# Nanobody Side Chains on the Surface of Sigma-24

The target is the bacterial RNA polymerase subunit sigma-24, shown here as one chain, possibly a single domain.

Target sequence: MLDDKCLLRELKHGSEEALHQIYMEYKDNLLTIATAMLYDNAAAEDVLHDVFVSFAGSAGGLELRGSLRSYLTTSVVNRVRDRYRKKKHHLVELDEAHHVTSDSGDPERSAIFDEESRQLTDAMVQLPLEQRETIVLHLNGGMKFKEIARMQGIPTSTVQGRYRYGLGKLRKILKE

Starting nanobody, the first working design: EVQLVESGGGLVQAGGSLRLSCVASGIISIEDFGAWYRQPPGNERDWVATILVRVTMRADSVKGRFTVSRDNAKNTLYLQMNSLEPEDTATYYCWDIESEIWGQGTLVTVSS

This is the structural model for those sequences.
């Protein structure tokens, strides 16, 4: 198995096999992250697709300061944030604080997840987005708190607080 | 001071089973939450499985073969590994999600 630097070098030379290998290595983790943040399997798949299309188109000029995992994870997060910003503009236009559930997903797609993944996703919905993002990025994305802080534009101590408060809420929700 | 101690690693033939244990000691209890990671020789540490209260998640590569569980009374996190493959060879670490403390690891070697 080639390391990520070798795969990137081959991809810059146009290797379709290198792109496929990178996709296969990261797709499940990135999809898990997107799904945990969006609660919409179709939207999560669209985000994953868009991230890899953009990555393939820009690989020739790509300069990594960190890991490829961190780069791809950041790309997913940025697209998820864009989707939430567009939703927030729409919700502000609506008259009021009533929650609008975005559970417009196909029930058949929800049946694809195992039961434990659904229970976790349902609990994560109840967290503020910032806390949910921090937990998902740290646990599933493997990002250190300093990396998350840089991505979120806030102090590391605030990220740590979001993590602790979010875990506390998850414990309460999952215990009933 | 909290310490996490993994045990149960060893040499096993492909198709075999092992049960890893992670016992927490010290002031902090690792209740409800826990995670297992593994580091194959020469590679980065990879996520294996997580338990959050009653919910477990597992990497696709180990679904159907590995099961994470815990016994809060014994302050112990378990990883049951069945149908082991040579690709499962790694040092396995438990990790306390809240305190961010890592265990020292236990080596699992799966021979073909």
């Amino acid at each position: 198995m080639l390391d990520d630097k070798c795969l990137l070098r081959e991809l810059k030379h146009g290797s379709e096999e290198a792109l496929h290998q990178i996709y296969m290595e990261y797709k499940d983790n990135l999809l898990t992250i997107a799904t945990a943040m969006l609660y919409d399997n179709a939207a999560a798949e669209d985000v994953l697709h868009d991230v890899f299309v953009s990555f393939a188109g820009s690989a020739g000029g790509l300069e990594l300061r960190g890991s490829l995992r961190s780069y791809l994870t950041t790309s997913v997060v940025n697209r998820v944030r864009d989707r939430y910003r567009k939703k927030k503009h729409h919700l502000v236009e609506l008259d009021e604080a009533h929650h609008v559930t975005s559970d417009s997903g196909d029930p058949e797609r929800s049946a694809i997840f195992d039961e434990e993944s659904r229970q976790l996703t349902d609990a994560m919905v109840q967290l503020p987005l910032e806390q949910r993002e921090t937990i998902v990025l740290h646990l599933n994305g493997g990002m250190k708190f300093k990396e998350i802080a840089r991505m979120q534009g806030i102090p590391t101590s605030t990220v740590q607080g979001r993590y602790r408060y979010g875990l506390g809420k998850l414990r309460k929700i999952l215990k009933e | 001071e909290v310490q996490l101690v993994e045990s149960g690693g060893g040499l096993v033939q492909a198709g075999g089973s092992l049960r890893l244990s992670c016992v927490a000691s010290g002031i902090i209890s690792i209740e409800d939450f826990g995670a297992w990671y593994r580091q194959p020789p020469g590679n980065e540490r990879d996520w294996v499985a997580t338990i959050l209260v009653r919910v477990t998640m597992r990497a696709d590569s180990v679904k159907g073969r590995f099961t994470v569980s815990r016994d809060n009374a014994k302050n112990t996190l378990y990883l049951q590994m069945n149908s082991l493959e040579p690709e499962d060879t790694a040092t396995y670490y438990c990790w306390d999600i809240e305190s961010e403390i890592w265990g020292q690891g236990t080596l699992v070697t799966v021979s073909s």

Residues are numbered sequentially along each chain. Every structure here is a computed model, and every effect on binding is a computational call that rests on how a structure prediction model scored the interface; nothing is measured.

## CDR1 and CDR2 along the target's C-terminal helix

The first variant is D32Y/V53L. In the working design, D32 in CDR1 forms salt bridges with target R171 and K175, while V53 in CDR2 rests against target L174 and K175. The double replacement is computed to be unfavorable, so the working design stays unchanged. Y32 only grazes R171 and K175, although L53 keeps both of its neighbors and adds R171. The likely cost is the lost negative charge at 32 beside two basic residues, but the two replacements are not tested apart.

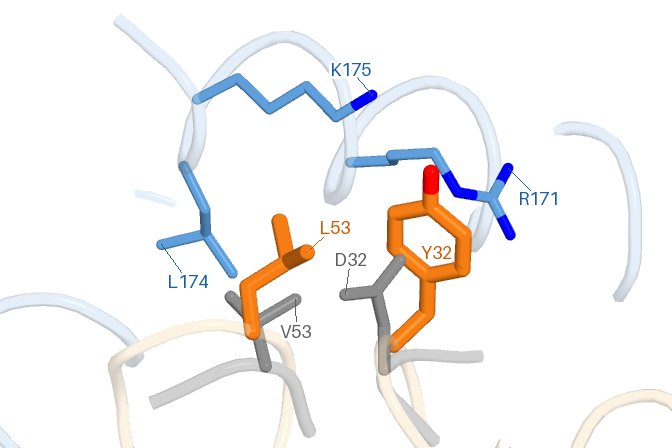
Close-up of D32Y/V53L, with the old side chains gray, the new ones orange and target residues R171, L174 and K175 blue. Only one of the repeated predictions is pictured each time, with dashes for its possible hydrogen bonds; the text follows the consensus of the predictions, so the two can differ.

The next variant is D32G/R54Y. It removes the same D32 salt bridges and also changes R54 in CDR2, whose side chain hydrogen-bonds to the backbone of target L174 and lies against that residue. Predicted affinity decreases, and neither replacement is kept. G32 has no steady contact with the target, while Y54 retains the hydrogen bond to the L174 backbone but not the packing. Losing the charge at 32 is again a plausible cause, since both variants share that loss, but R54Y may contribute.

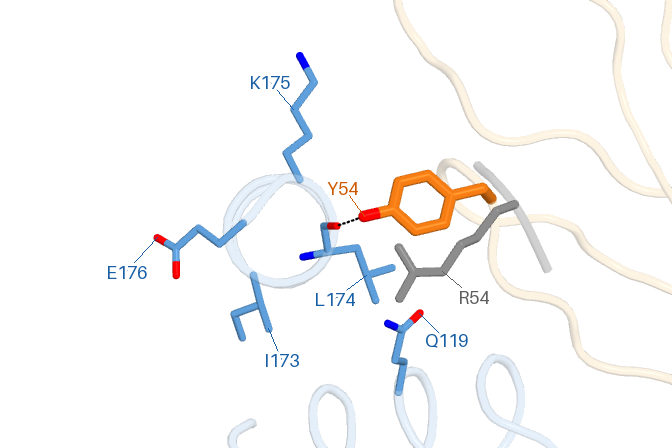
Close-up of D32G/R54Y, with target residues Q119, I173, L174, K175 and E176.

E31D alters the CDR1 residue just before D32. The backbone of E31 hydrogen-bonds to target R171. Predicted affinity is essentially unchanged, and E31 stays in the working design. D31 has no steady contact with the target, so the backbone hydrogen bond is gone. The replacement is one carbon shorter and keeps the negative charge; the lost contact probably counts for little.

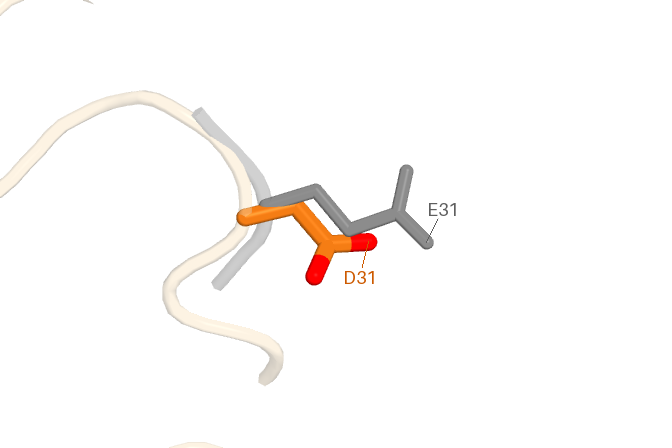
Close-up of E31D, where no target residue is close enough to be drawn.

## The end of CDR3 and the middle of CDR2

E100H moves to CDR3. Here E100 hydrogen-bonds to target H138 and packs against H138 and F145. The replacement is computed to be neutral, and E100 is retained. H100 keeps all of these contacts and also reaches target Y163. Histidine is both polar and aromatic, which may be why it can stand in for glutamate beside this histidine and these aromatic rings.

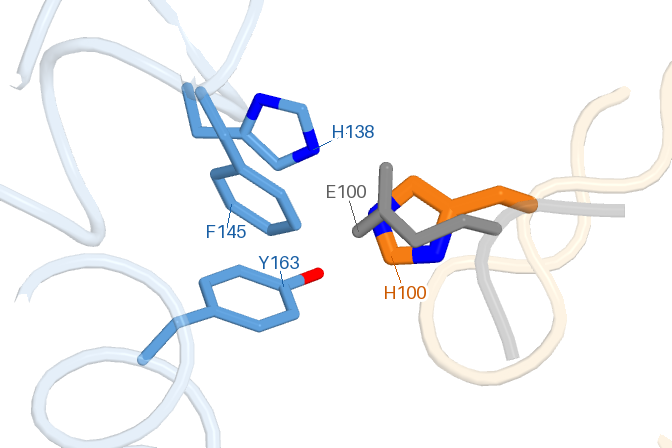
Close-up of E100H, with target residues H138, F145 and Y163.

V55K puts a long, charged side chain in the middle of CDR2, where V55 nestles against target E116, Q119 and L120. The predicted effect on binding is close to nil, and V55 remains. K55 makes only light contact with E116, S117 and L120, and the whole pose shifts. The binder's Y37 trades its hydrogen bond to the L139 backbone for ones to target H138 and Y163, while F33 leaves R171 and R54 loses its hydrogen bond to the L174 backbone. Lysine's attraction to acidic E116 may offset some of the lost packing.

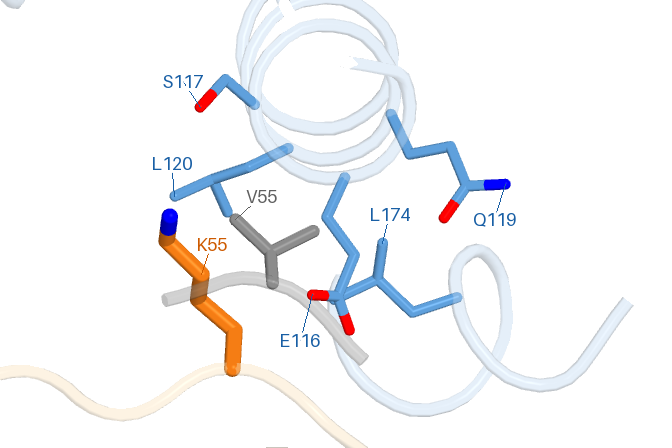
Close-up of V55K, with target residues E116, S117, Q119, L120 and L174.

T56I replaces the neighboring CDR2 residue. T56 hydrogen-bonds to target E116 and packs against it. This replacement is predicted to boost binding, so I56 enters the working design. Yet I56 itself hardly meets E116. The pose shifts instead: D46 forms a salt bridge with target K144, E44 settles against the same lysine, and Y37 hydrogen-bonds to H138. In exchange, F33 loses R171, I97 loses L139, and Y37 loses the L139 backbone. The new acidic contacts to K144 may account for the gain, but the contacts of I56 do not.

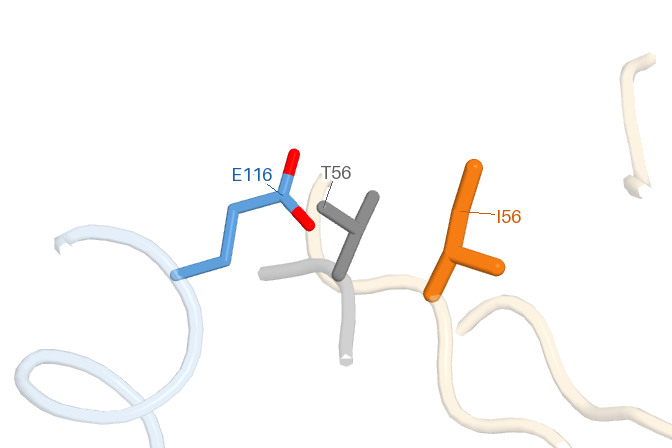
Close-up of T56I, with target residue E116.

E100D shortens the CDR3 residue by one carbon. In the shifted pose of the working design, E100 no longer sits by H138; it packs against target R164 and forms a salt bridge with it. Predicted affinity stays about level, so E100 is kept. D100 hydrogen-bonds to H138 instead, and the pose moves again. F33 regains R171, L52 meets L120 and W95 meets H138, but D32 no longer packs against R171, Y37 loses H138 and E44 loses K144. These exchanges may roughly cancel.

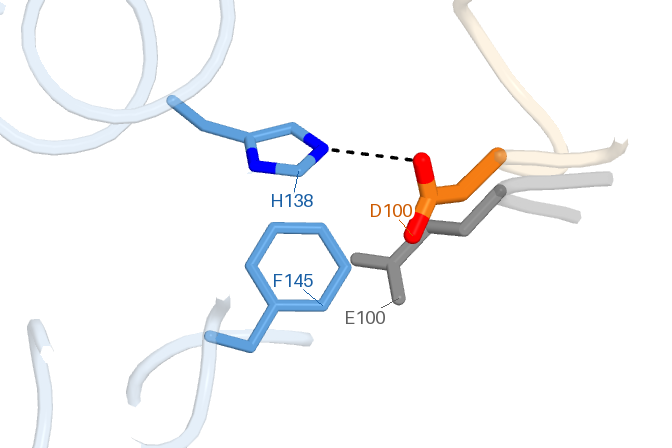
Close-up of E100D, the old binder laid onto the new pose, with target residues H138 and F145.

## The hydrophobic center

F33L/V55I changes one hydrophobic residue in CDR1 and one in CDR2. F33 packs against target L167, and V55 against L120 and L174. The pair is computed to be favorable, and both replacements join the working design. L33 still covers L167, while I55 keeps L120 and L174 and adds E116 and Q119. The extra carbon at 55 probably helps fill the surface there, but this variant cannot say how the gain divides between the two positions.

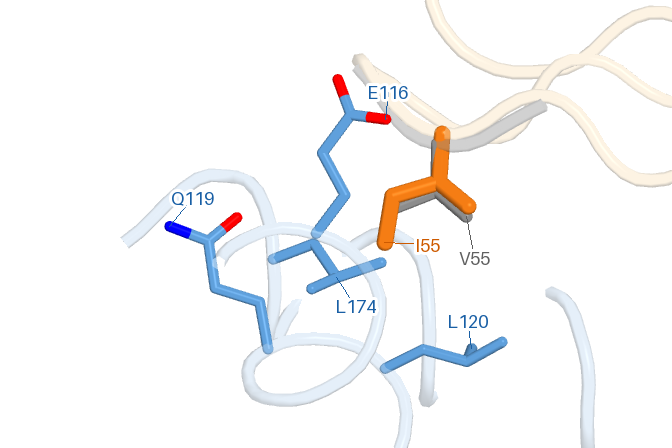
Close-up of V55I from the F33L/V55I variant, with target residues E116, Q119, L120 and L174.

L52S tests a CDR2 leucine that lies against target L170, R171 and L174. Predicted affinity is far lower, and L52 stays. With S52, the model no longer places the binder on the target with any confidence, so there are no new contacts to interpret. The likely reason is that a small polar side chain cannot replace the greasy surface that leucine offers to L170 and L174.

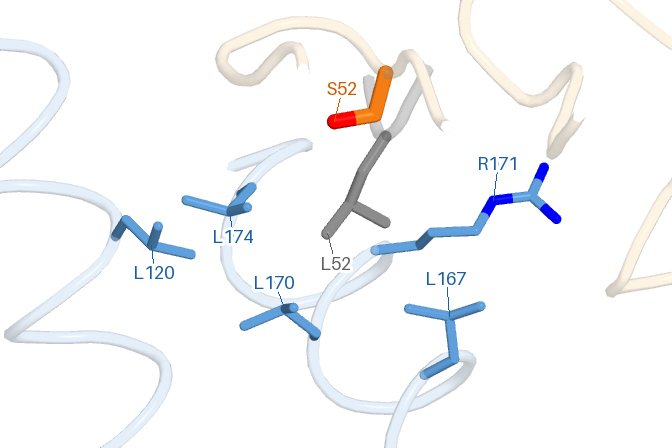
Close-up of L52S, with target residues L120, L167, L170, R171 and L174.

## CDR3 around R164, and the edge of CDR2

E100D comes up again, now in a working design that carries L33 and I55. As before, E100 packs against target R164 and forms a salt bridge with it. This time predicted affinity increases, and D100 is carried forward. D100 still rests on R164, though the salt bridge is no longer seen. Around it, W95 packs against R164, and the backbones of I97 and E98 both hydrogen-bond to it; M57 loses L120. The shorter side chain may leave room for its neighbors to close in on R164. The same replacement was neutral before, so its value depends on the rest of the interface.

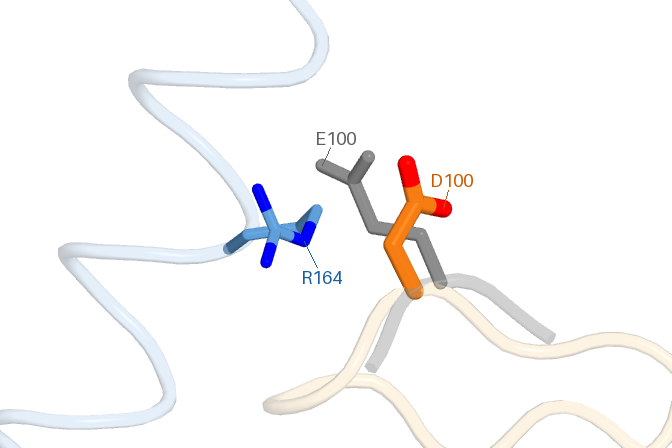
Close-up of E100D in the later working design, with target residue R164.

R54K keeps a positive charge at the edge of CDR2. The side chain of R54 hydrogen-bonds to target Q119 and to the backbone of L174. The variant is predicted to bind about as well as the working design, which keeps R54. K54 has only a slight contact with E116, so both hydrogen bonds disappear without a clear predicted penalty. They probably add little in this pose.

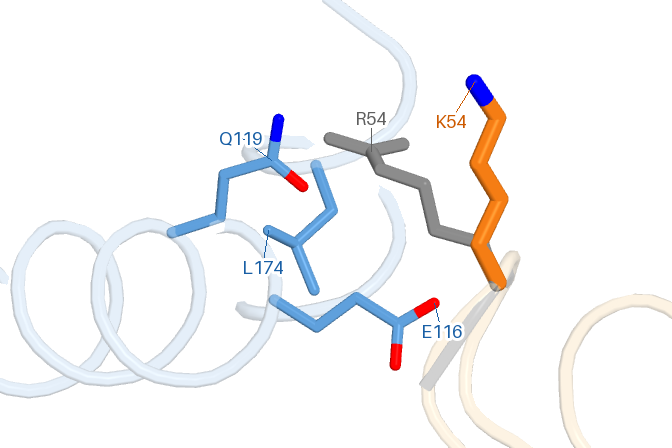
Close-up of R54K, with target residues E116, Q119 and L174.

D100I places a branched hydrophobic side chain where D100 packs against target R164. It is predicted to diminish binding, and D100 stays. I100 scarcely meets R164; W95 also leaves that arginine, and the backbone hydrogen bond from I97 is lost, although I97 gains packing on Y163. Isoleucine has nothing polar to offer a charged arginine, which is a likely part of the problem.

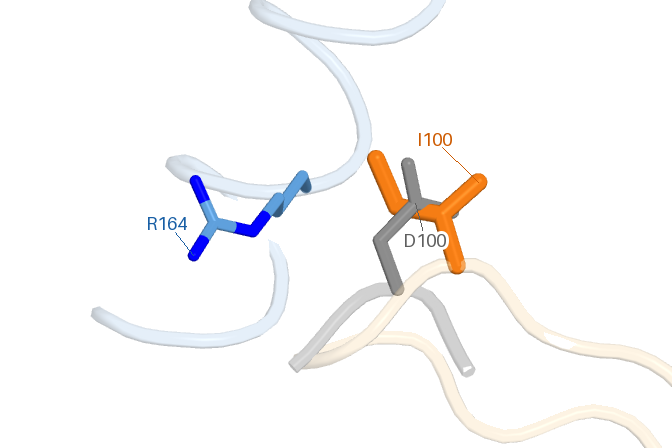
Close-up of D100I, with target residue R164.

E98D shortens another acidic CDR3 residue. E98 forms a salt bridge with target R171 and packs against it, while its backbone hydrogen-bonds to R164. The computed change is negligible, and E98 is retained. D98 keeps the salt bridge and the backbone hydrogen bond but gives up the packing, and D32 loses its own salt bridge with R171. The preserved negative charge at 98 may be enough to hold the predicted level.

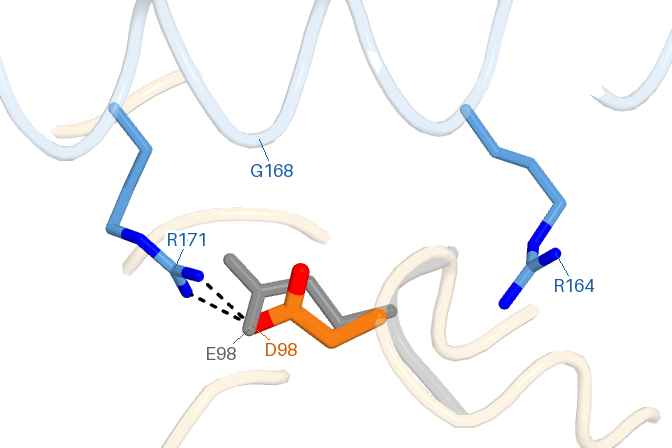
Close-up of E98D, with target residues R164, G168 and R171.

## Positions 33, 98, 52 and 100 in the same pocket

L33F restores the original aromatic residue in CDR1. L33 packs against target L167 and R171. Predicted affinity is lower, so L33 remains in the working design. F33 touches the same two residues, but the pose shifts: Y37 loses H138, and D46 and E44 both lose K144. New packing by L52 on L120, R54 on L174 and I55 on Q119 does not make up for this in the prediction. The bulkier ring may fit less well among the present neighbors.

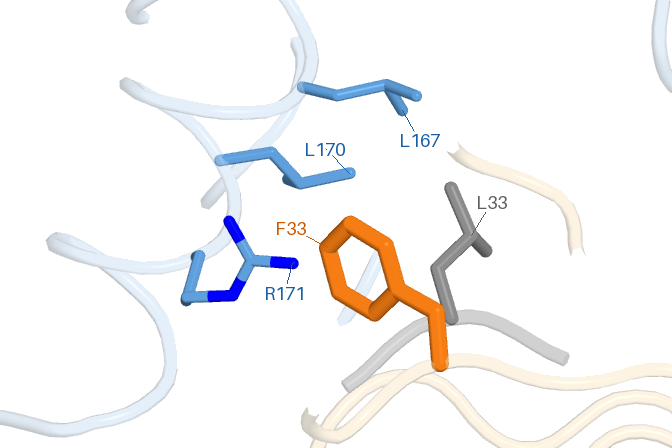
Close-up of L33F, the old binder laid onto the new pose, with target residues L167, L170 and R171.

E98Q keeps the size of E98 but removes its charge. E98 has the contacts described above: a salt bridge and packing with target R171, and a backbone hydrogen bond to R164. The replacement is predicted to make little difference, and E98 stays. Q98 retains the packing and the backbone hydrogen bond, losing only the salt bridge. Those remaining contacts may be sufficient, so the charge at 98 looks helpful at most.

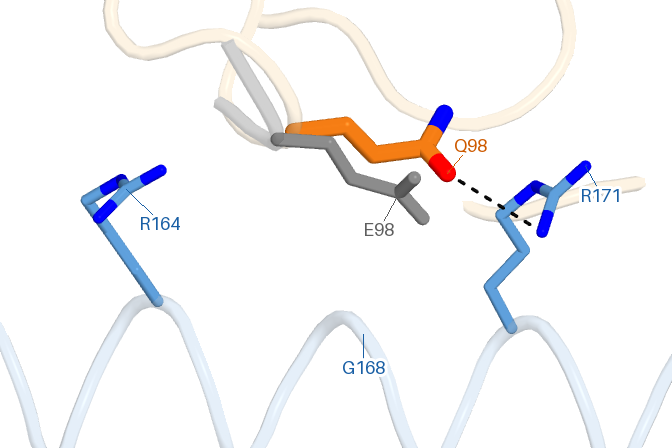
Close-up of E98Q, with target residues R164, G168 and R171.

L52A/R54Y changes two CDR2 residues. L52 packs against target L170, R171 and L174, and R54 hydrogen-bonds to Q119 and to the L174 backbone. The pair is computed to be strongly unfavorable, and neither replacement is kept. A52 has only a faint contact with L174; Y54 packs against Q119 and L174, and D32 loses its salt bridge with R171. Alanine is probably too small to cover what leucine covers, but the share due to R54Y is not isolated.

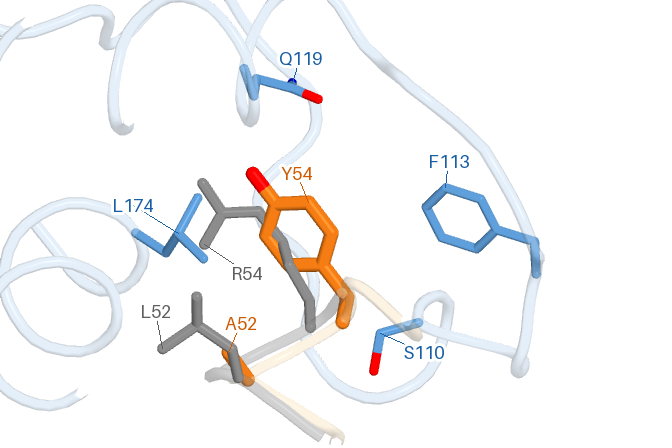
Close-up of L52A/R54Y, the old binder laid onto the new pose, with target residues S110, F113, Q119 and L174.

D100N removes the charge at position 100 while nearly preserving size. D100 packs against target R164. Predicted affinity holds steady, and D100 is retained. N100 packs against R164 in the same way. A compact polar side chain seems to suit this spot, whether or not it is charged.

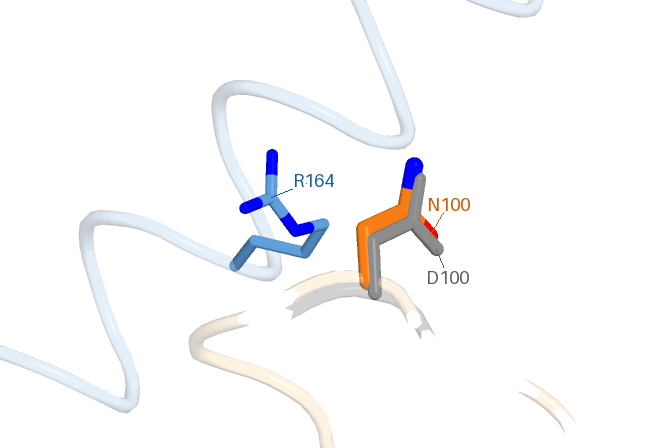
Close-up of D100N, with target residue R164.

L33I swaps one branched hydrophobic residue for another of the same size. L33 packs against target L167 and R171. The variant is computed to be on a par with the working design, which keeps L33. I33 touches the same two residues, consistent with a need for modest hydrophobic bulk rather than one exact shape.

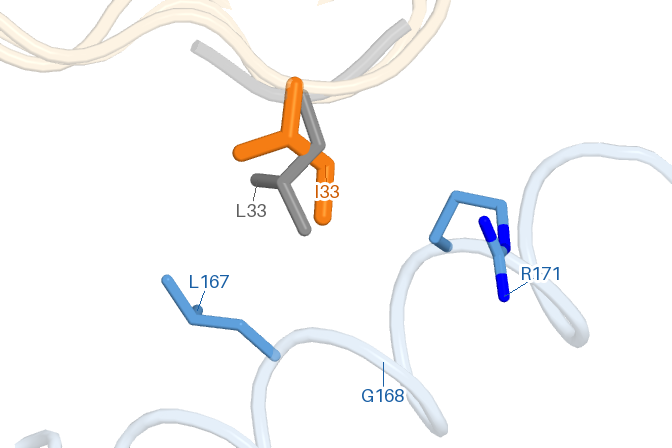
Close-up of L33I, with target residues L167, G168 and R171.

## The assembled interface

The overall best is the working design carrying T56I, F33L, V55I and E100D. Its predicted affinity is far higher than that of the starting nanobody, and its modelled interface is confident.

Best design: EVQLVESGGGLVQAGGSLRLSCVASGIISIEDLGAWYRQPPGNERDWVATILVRIIMRADSVKGRFTVSRDNAKNTLYLQMNSLEPEDTATYYCWDIESDIWGQGTLVTVSS

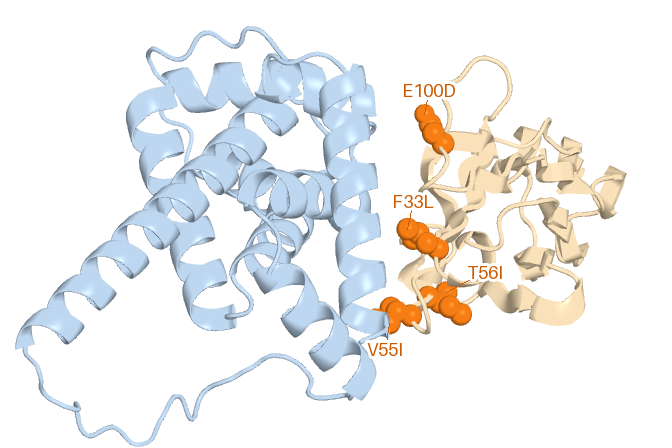
The whole final complex, with the target pale blue, the binder pale orange and the side chains that differ from the start as orange spheres.

## What this target wants from a binder

The predictions favor a greasy center ringed by polar and acidic side chains. At the center, binder position 52 should hold a leucine against target L170, R171 and L174. Serine there is predicted to be very costly, and alanine looks equally poor, though it was tried only together with R54Y. Position 33 favors leucine or isoleucine over phenylalanine in the later design. Isoleucine at 55 is a reasonable choice beside L120 and L174, but its benefit was never separated from that of F33L, and lysine was neutral there in the starting design.

Around the center, the target presents basic residues: K144, R164, R171 and K175. An aspartate at 32 suits R171 and K175; both variants that lost it are predicted to be worse, each with a second replacement alongside. Position 98 tolerates glutamate, aspartate or glutamine. Position 100, facing R164, favors a short polar residue such as aspartate or asparagine and should not be isoleucine. At 54, arginine and lysine are predicted to serve equally well.

Isoleucine at 56 is favored, though mainly through a shift in pose that brings D46 and E44 to K144. That shift and the two different results for E100D carry the same advice: judge a replacement in the design that will actually carry it.